The starting design was a nanobody modelled against UPF0225 protein GHA_02128, which it met with all three complementarity-determining regions (CDRs) and part of its framework.

Target: MPLSPHAACPCGRTTAQGLPVAYADCCARFVEHFDTAPAPDAEHLMRSRYSAFVTENAPYLLATWHPSQRPATLDFEAGAKWLGLQVKAFQATGAATAEVEFVARFRVGGRAVRLHERSRFVHEDGRWFYVDGDQF

Starting nanobody: QVQLQESGGGLVQAGGSLRLSCAVSGIKSRAAIMYWYRQAPGKQRELVAIIHIDGSTDYADSAKGRFTISRDNTKNTVYLQMDNLKPEDTAVYYCNAARQMVHYWGQGTQVTVSS

Structure prediction before any mutation:
């Protein structure tokens, strides 16, 4: 099911006051306007890709994957329930490169799974792309 | 590219044991969360077991106490030891690797448990 534009953004971003940011004011800006509104940095791209995983938006995920590492197909785990995203660190690593370290949590078959990754991103042709990363 | 190849399925009598293998290529099995799933005819695919990157394991209630997931890093292979098999364990068993929230699937191996 698509997200209500008024629902809290899956990526978990909050205002300065700690209130949830609505999807329409957060990741939807990039996910729903891919052709005209590229994510402004790797951190925004990572959050938008998480929201795209939650909503099973394969076109967005593939389009934002650097071609050198893009999987041929995406298969979403049936019954997975996403529990949240925590961005732990974000830093430039060069003029056109950056890293984002995050933890994402989800539940499958009643079991919690923790994904901890330091992801690498590159900026090419006016867009940020996810390349690959190291998992912990 | 990540590739997973299951083997070790077959026909076994109830109460028997089988060991399934999942040969992993394109990544180290330690660098991914590894799963076993199964799908019986006419049913949804269901989780059986997980081995996490840190080596900890989780099991579906139907498998707990009877099945063991493990990993051999020198062979880059993940195993499912299945003991005390029951007819309701009859299914195609799939190995799965999760890397960066993307799942890679094997072709599956048939396990048939006769009463």
């Amino acid at each position: 099911m698509p997200l209500s534009p008024h629902a809290a953004c899956p990526c978990g971003r909050t205002t300065a006051q700690g209130l949830p940011v609505a999807y329409a004011d957060c990741c939807a800006r990039f996910v729903e306007h891919f052709d005209t509104a590229p994510a402004p940095d790797a951190e925004h791209l990572m959050r938008s890709r998480y929201s795209a995983f939650v909503t099973e938006n394969a076109p967005y995920l593939l389009a934002t994957w650097h071609p050198s590492q893009r999987p041929a197909t995406l298969d979403f785990e049936a019954g997975a329930k996403w529990l949240g995203l925590q961005v732990k660190a974000f830093q430039a690593t060069g003029a056109a490169t950056a890293e984002v370290e995050f933890v994402a949590r989800f539940r499958v078959g009643g079991r919690a799974v923790r994904l901890h990754e330091r992801s690498r991103f590159v900026h090419e042709d006016g867009r940020w792309f996810y390349v690959d990363g190291d998992q912990f | 590219q990540v590739q997973l190849q299951e083997s070790g399925g077959g026909l076994v009598q109830a109460g028997g044991s089988l060991r399934l293998s999942c040969a992993v290529s394109g990544i180290k099995s330690r660098a991914a969360i590894m799963y076993w799933y199964r799908q019986a005819p006419g049913k949804q695919r269901e989780l059986v077991a997980i081995i996490h990157i840190d080596g900890s394991t989780d099991y579906a209630d139907s498998a707990k106490g009877r099945f063991t997931i493990s990993r051999d890093n020198t062979k880059n292979t993940v195993y499912l030891q299945m003991d005390n098999l029951k007819p309701e364990d009859t299914a195609v068993y799939y190995c799965n690797a999760a890397r960066q929230m993307v799942h890679y699937w094997g072709q599956g191996t048939q396990v048939t448990v006769s009463s």

Numbering is sequential along each chain, not an antibody scheme, and residues are the binder's unless assigned to the target. In CDR3, Met101 and Val102 occupied a hydrophobic patch around target Phe53, while Gln100 lay by target Glu117, Tyr130 and Asp132. CDR1 and CDR2 covered target Val113, CDR2 reached the target's terminal Gln135 and Phe136, and the framework met target Glu77, Val108 and Arg111. Every structure and binding effect here came from computation, not experiment.

The mutant combining isoleucine 33 to lysine and tyrosine 59 to asparagine showed poorer predicted binding than its parent, the starting design. It could not be placed reliably. Ile33 in CDR1 had rested on target Val113 and Leu115, probably a poor setting for a charge, though the CDR2 substitution near target Arg111 may also have mattered.

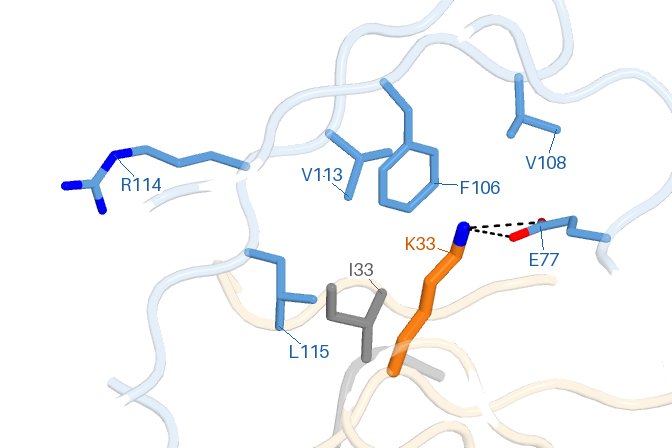
Isoleucine 33 to lysine near target Val113 and Leu115, with the old side chain gray, the new one orange and target residues blue. Here and below, any dashes link polar atoms that lie close in one sampled model; the text counts only contacts that most of the models share.

With the parent as baseline, alanine 98 to isoleucine and glutamine 100 to arginine greatly raised predicted affinity. In a shifted pose, Ile98 reached target Phe106 and Leu115, which alanine had not, and made a backbone hydrogen bond to target Gln135. Arg100 traded a hydrogen bond with target Tyr130 for one to the target's Gln69 backbone and a salt bridge with its Asp132. Hydrophobic filling and charge pairing plausibly both helped, and this mutant became the parent.

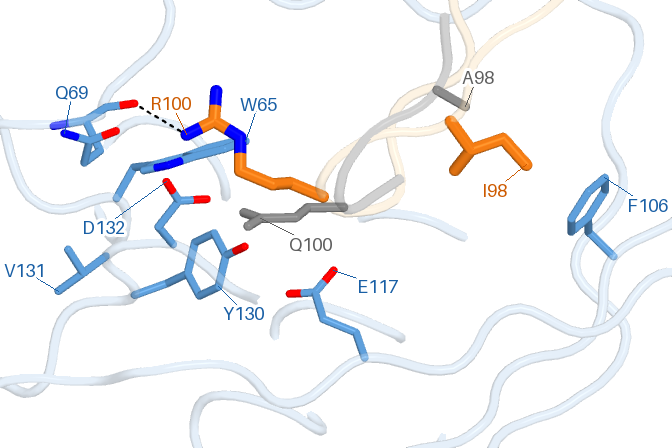
Alanine 98 to isoleucine and glutamine 100 to arginine, with target Phe106 and Asp132.

Predicted affinity decreased following alanine 31 to proline, isoleucine 33 to tyrosine and arginine 100 to alanine. Ala100 still touched target Trp65 and Tyr130 but lacked arginine's polar bonds. The pose moved, and new CDR1 contacts, including Tyr33 against target Val113, apparently did not compensate.

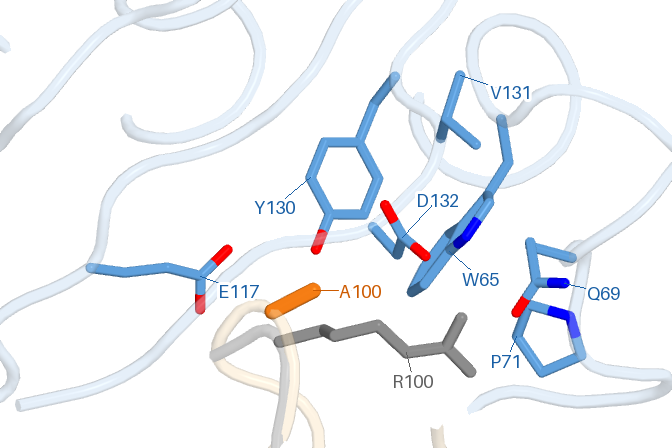
Arginine 100 to alanine, with target Trp65, Tyr130 and Asp132.

For the binder carrying histidine 52 to asparagine and isoleucine 98 to leucine, modelled association was strongly disfavored relative to the parent. Leu98 kept the hydrophobic contacts, but positions 33 and 98 lost their backbone hydrogen bonds to target Gln135. Neither residue at 52 made much contact, so altered branching at 98 may have unsettled the loop.

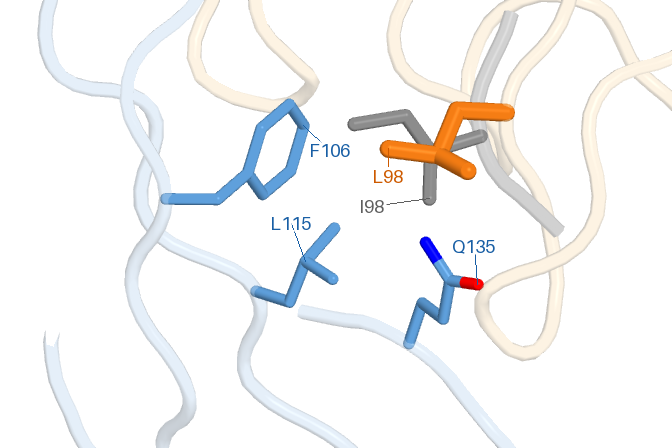
Isoleucine 98 to leucine, with target Phe106, Leu115 and Gln135.

The mutant with isoleucine 33 to serine, isoleucine 53 to tyrosine and arginine 100 to methionine showed much poorer predicted binding. Ser33 lost hold of the target, while Met100 moved toward target Met46 and Phe102 without the salt bridge. These losses seemingly outweighed Tyr53's added contact with target Phe136.

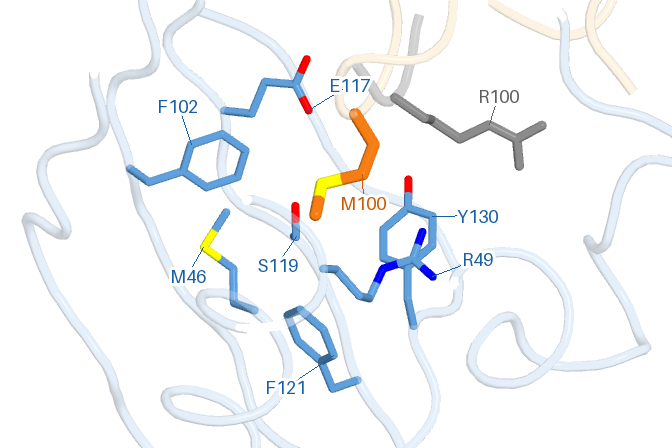
Arginine 100 to methionine, with target Met46, Phe102 and Glu117.

Isoleucine 50 to leucine with valine 102 to threonine lowered predicted affinity. Position 50 remained marginal, but Thr102 only grazed target Phe53 and Leu74, where valine had nestled. Threonine matches valine's shape while replacing a methyl with a hydroxyl, which probably suited this greasy patch less well.

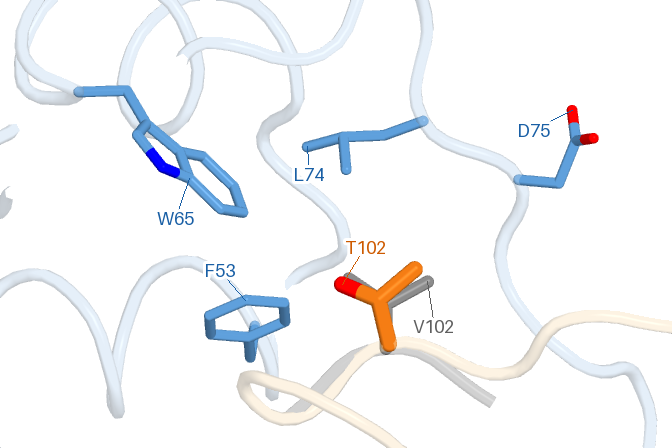
Valine 102 to threonine, with target Phe53 and Leu74.

Computed affinity fell sharply following serine 29 to phenylalanine, isoleucine 98 to proline and arginine 99 to tyrosine. No dependable pose emerged. In the parent, Ser29 had no lasting contact, but Ile98 bonded through its backbone to target Gln135 and Arg99 paired with target Asp132, making CDR3 the likelier source of trouble.

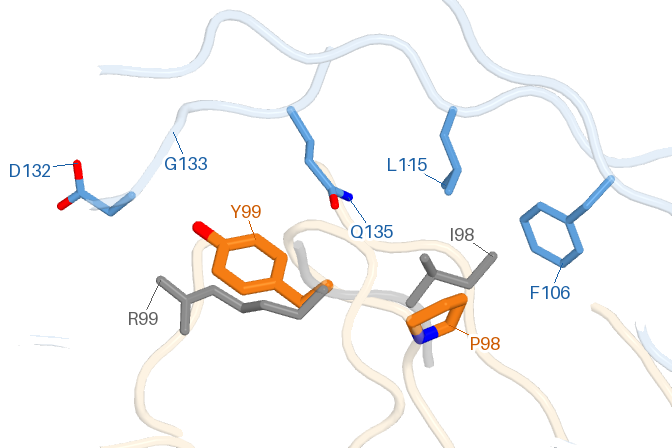
Isoleucine 98 to proline and arginine 99 to tyrosine, with target Asp132 and Gln135.

With methionine 101 to isoleucine and valine 102 to leucine, predicted association was strongly disfavored, and the binder's placement was uncertain. Flexible Met101 had fitted among target Tyr50, Phe53, Trp82 and Phe102, with Val102 alongside. Both replacements were hydrophobic, suggesting that shape mattered here too.

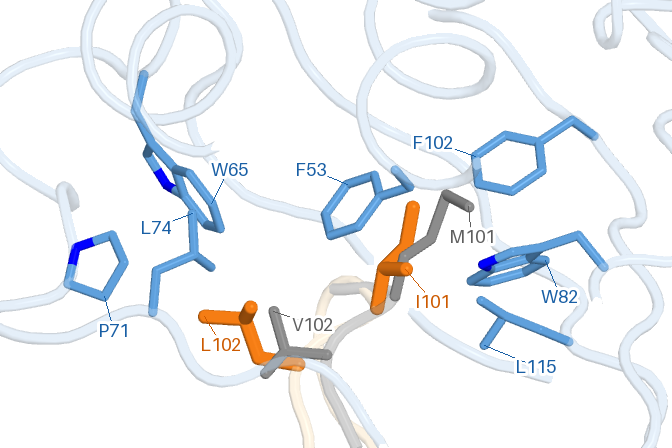
Methionine 101 to isoleucine and valine 102 to leucine, with target Phe53, Leu74 and Trp82.

The isoleucine 50 to leucine and isoleucine 53 to histidine mutant showed much poorer predicted binding. Leu50 stayed peripheral, and His53 even added a hydrogen bond to the backbone of target Phe136. Arg100 lost its salt bridge, but the local CDR2 contacts did not explain the drop.

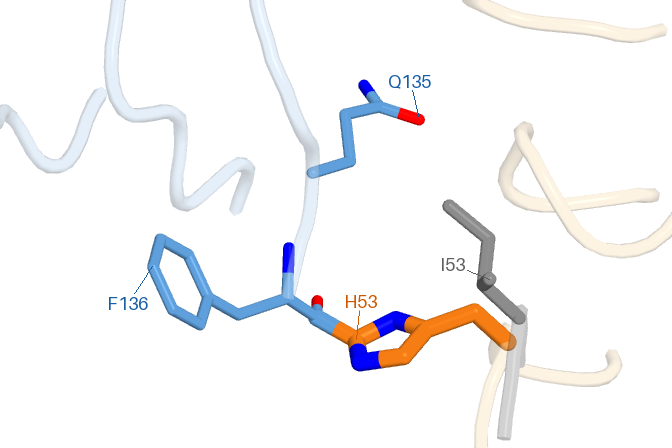
Isoleucine 53 to histidine, with target Gln135 and Phe136.

Alanine 32 to valine with tyrosine 35 to serine kept predicted affinity near baseline, and the parent was retained. Ser35 gave up the ring's contacts with target Phe106 and Val113, while Val32 settled against target Gln135. Either the ring contributed little or the changes offset each other.

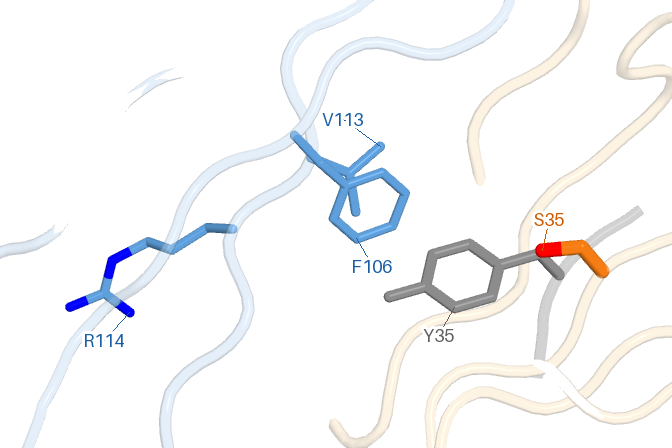
Tyrosine 35 to serine, with target Phe106 and Val113.

Predicted affinity decreased steeply following isoleucine 98 to proline and arginine 99 to tyrosine, this time with Ser29 intact. Pro98 kept target Leu115 but lost target Phe106 and the backbone hydrogen bond, consistent with proline's rigid ring and missing amide hydrogen. Tyr99 leaned on target Gln135 in place of forming a salt bridge.

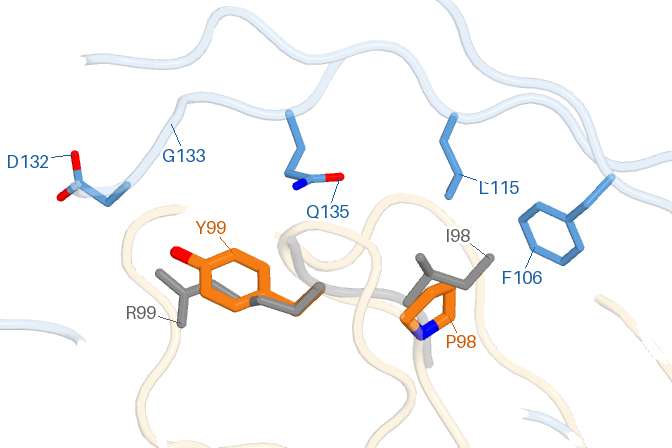
Isoleucine 98 to proline and arginine 99 to tyrosine, with target Phe106, Leu115 and Gln135.

For the binder carrying isoleucine 98 to leucine and arginine 100 to glutamate, modelled association was disfavored. Leu98 again lacked the backbone bond. Glu100 made hydrogen bonds to target Tyr130 and Gly133, but its negative charge beside target Glu117 and Asp132 probably brought repulsion.

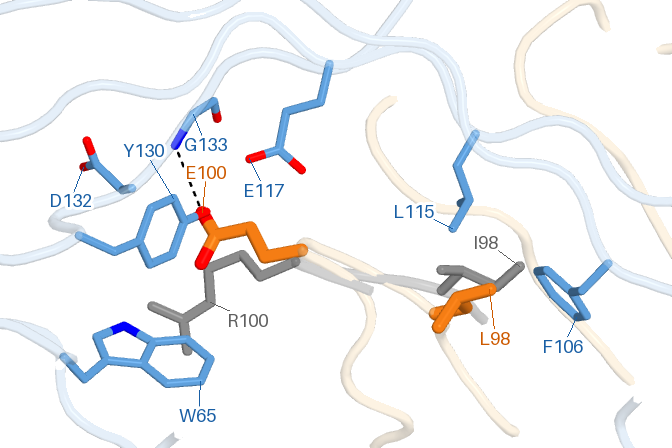
Isoleucine 98 to leucine and arginine 100 to glutamate, with target Leu115, Glu117 and Asp132.

The mutant with isoleucine 33 to valine, isoleucine 53 to valine and arginine 99 to asparagine showed better predicted binding and became the parent. Val33 exchanged a backbone bond to target Gln135 for contact with target Val113, and Val53 added target Phe136. Asn99 surrendered the salt bridge to target Asp132, which Arg100 still engaged. Improved packing may have outweighed the lost polar bonds, including Ile98's.

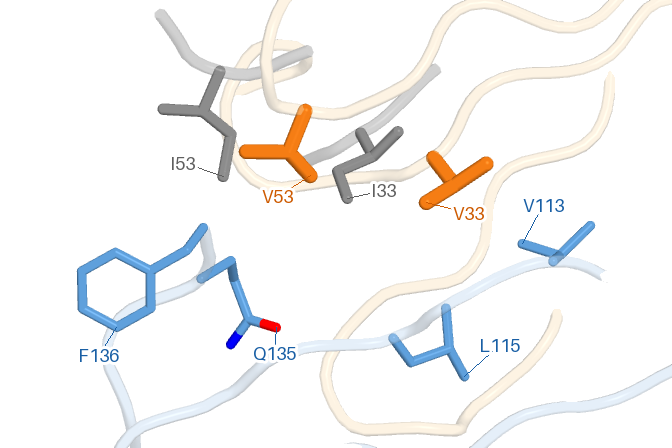
Isoleucines 33 and 53 to valine, with target Val113, Gln135 and Phe136.

Tyrosine 35 to leucine with arginine 100 to histidine left predicted affinity about level and was not carried forward. Leu35 loosened the contact with target Val108. His100 replaced the salt bridge with hydrogen bonds to target Arg49, Glu117 and Tyr130, suggesting that a polar network could stand in for the charge pair.

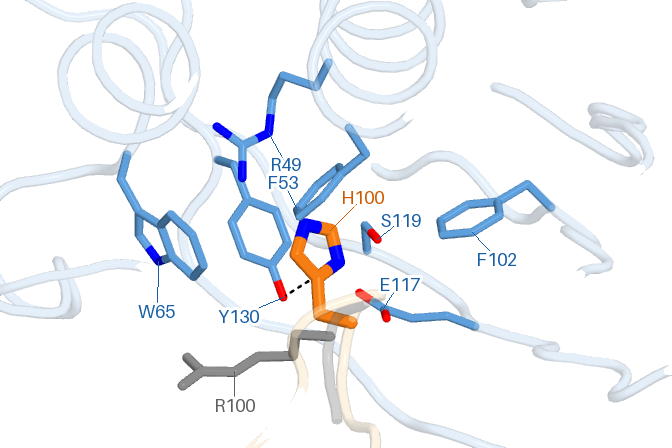
Arginine 100 to histidine, with target Arg49, Glu117 and Tyr130.

Predicted affinity increased following alanine 31 to glutamine and methionine 34 to asparagine, and both CDR1 substitutions entered the parent. Gln31 kept alanine's contact with target Gln135 and added a hydrogen bond to its backbone. Position 34 made no steady contact before or after, so any contribution was presumably indirect.

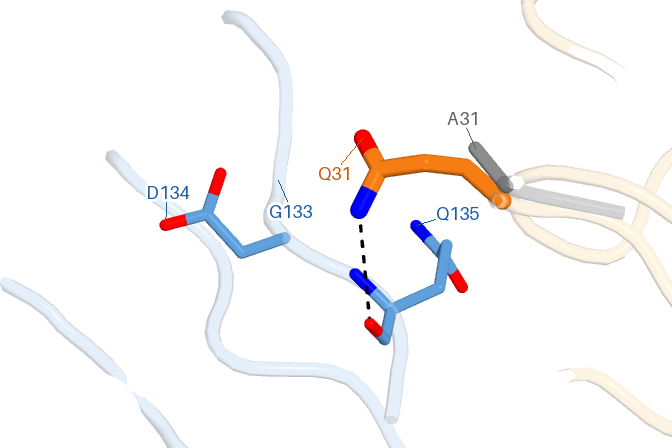
Alanine 31 to glutamine, with target Gly133, Asp134 and Gln135.

With valine 33 to lysine and aspartate 58 to arginine, modelled association was strongly disfavored. No trustworthy pose resulted, but the parent's geometry suggested two problems: lysine would face hydrophobic target Val113 and Leu115, and Arg58 would approach the like charge of target Arg111.

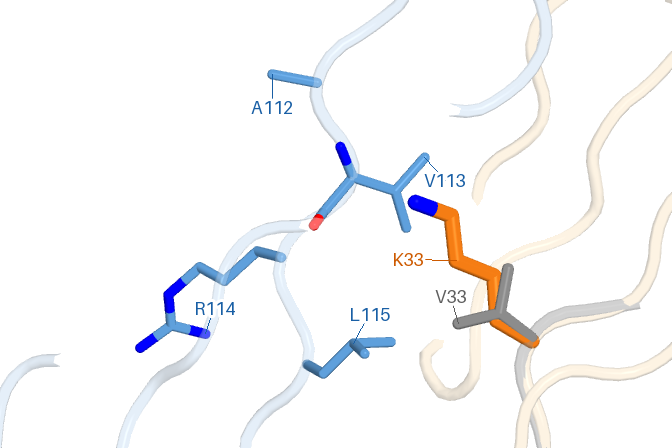
Valine 33 to lysine, laid onto the parent's pose beside target Val113 and Leu115.

The tyrosine 35 to isoleucine and methionine 101 to alanine mutant showed essentially unchanged predicted binding, so the parent stayed. Ile35 lost a hydrogen bond to target Glu77, and Ala101 retained only target Phe53 from the aromatic pocket. New bonds from His52 and Asp54 to target Arg114 may have compensated.

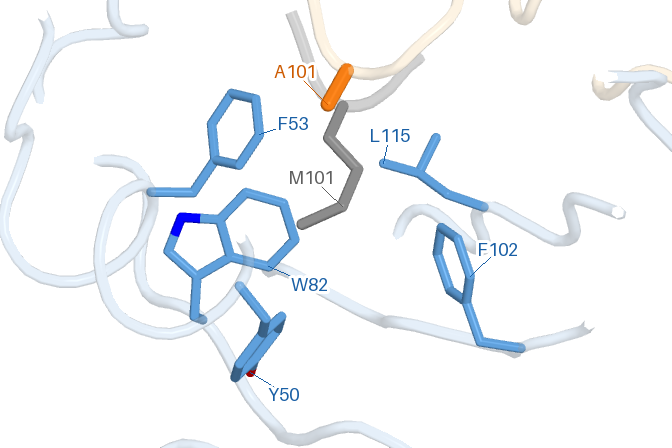
Methionine 101 to alanine, with target Tyr50, Phe53, Trp82 and Phe102.

Valine 33 to glutamate with valine 102 to tryptophan greatly lowered predicted affinity and left the pose unresolved. Glutamate would put a charge on a hydrophobic surface, and tryptophan was probably too large for valine's place among target Phe53, Trp65 and Leu74.

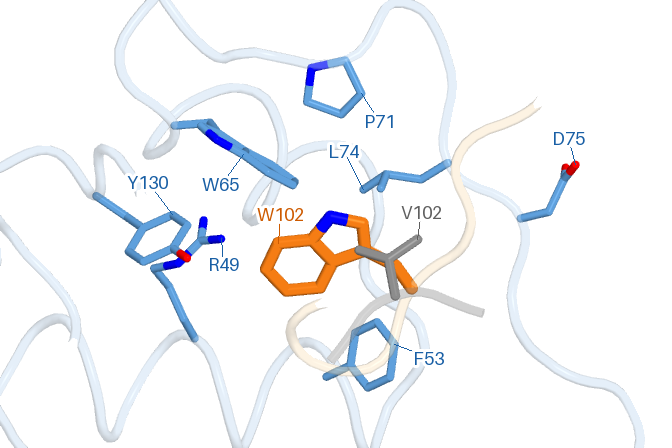
Valine 102 to tryptophan, with target Phe53, Trp65 and Leu74.

The best design carried Gln31, Val33, Asn34, Val53, Ile98, Asn99 and Arg100. Its interface was confidently modelled, and its predicted binding was far better than the starting design's.

Final nanobody: QVQLQESGGGLVQAGGSLRLSCAVSGIKSRQAVNYWYRQAPGKQRELVAIIHVDGSTDYADSAKGRFTISRDNTKNTVYLQMDNLKPEDTAVYYCNAINRMVHYWGQGTQVTVSS

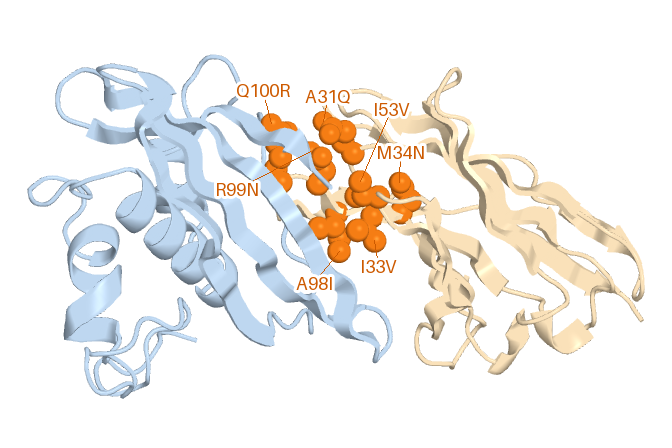
The final complex, with the target pale blue, the binder pale orange and the substituted side chains as orange spheres.

The predictions favored a well-fitted hydrophobic CDR3: isoleucine at 98 against target Phe106 and Leu115, methionine at 101 in the aromatic pocket, and compact valine at 102. Position 100 suited a polar partner for the target's acidic patch, either arginine or, in one combination, histidine. Around this core, they favored valines at 33 and 53 and a hydrogen-bonding glutamine at 31, while position 35 was tolerant and alanine at 101 was accommodated in one pairing. Since substitutions always came in groups, these individual roles remained inferences. The features to avoid, by the same predictions, were charge at 33, leucine or proline at 98, an acidic or nonpolar residue at 100, and added bulk or polarity at 102.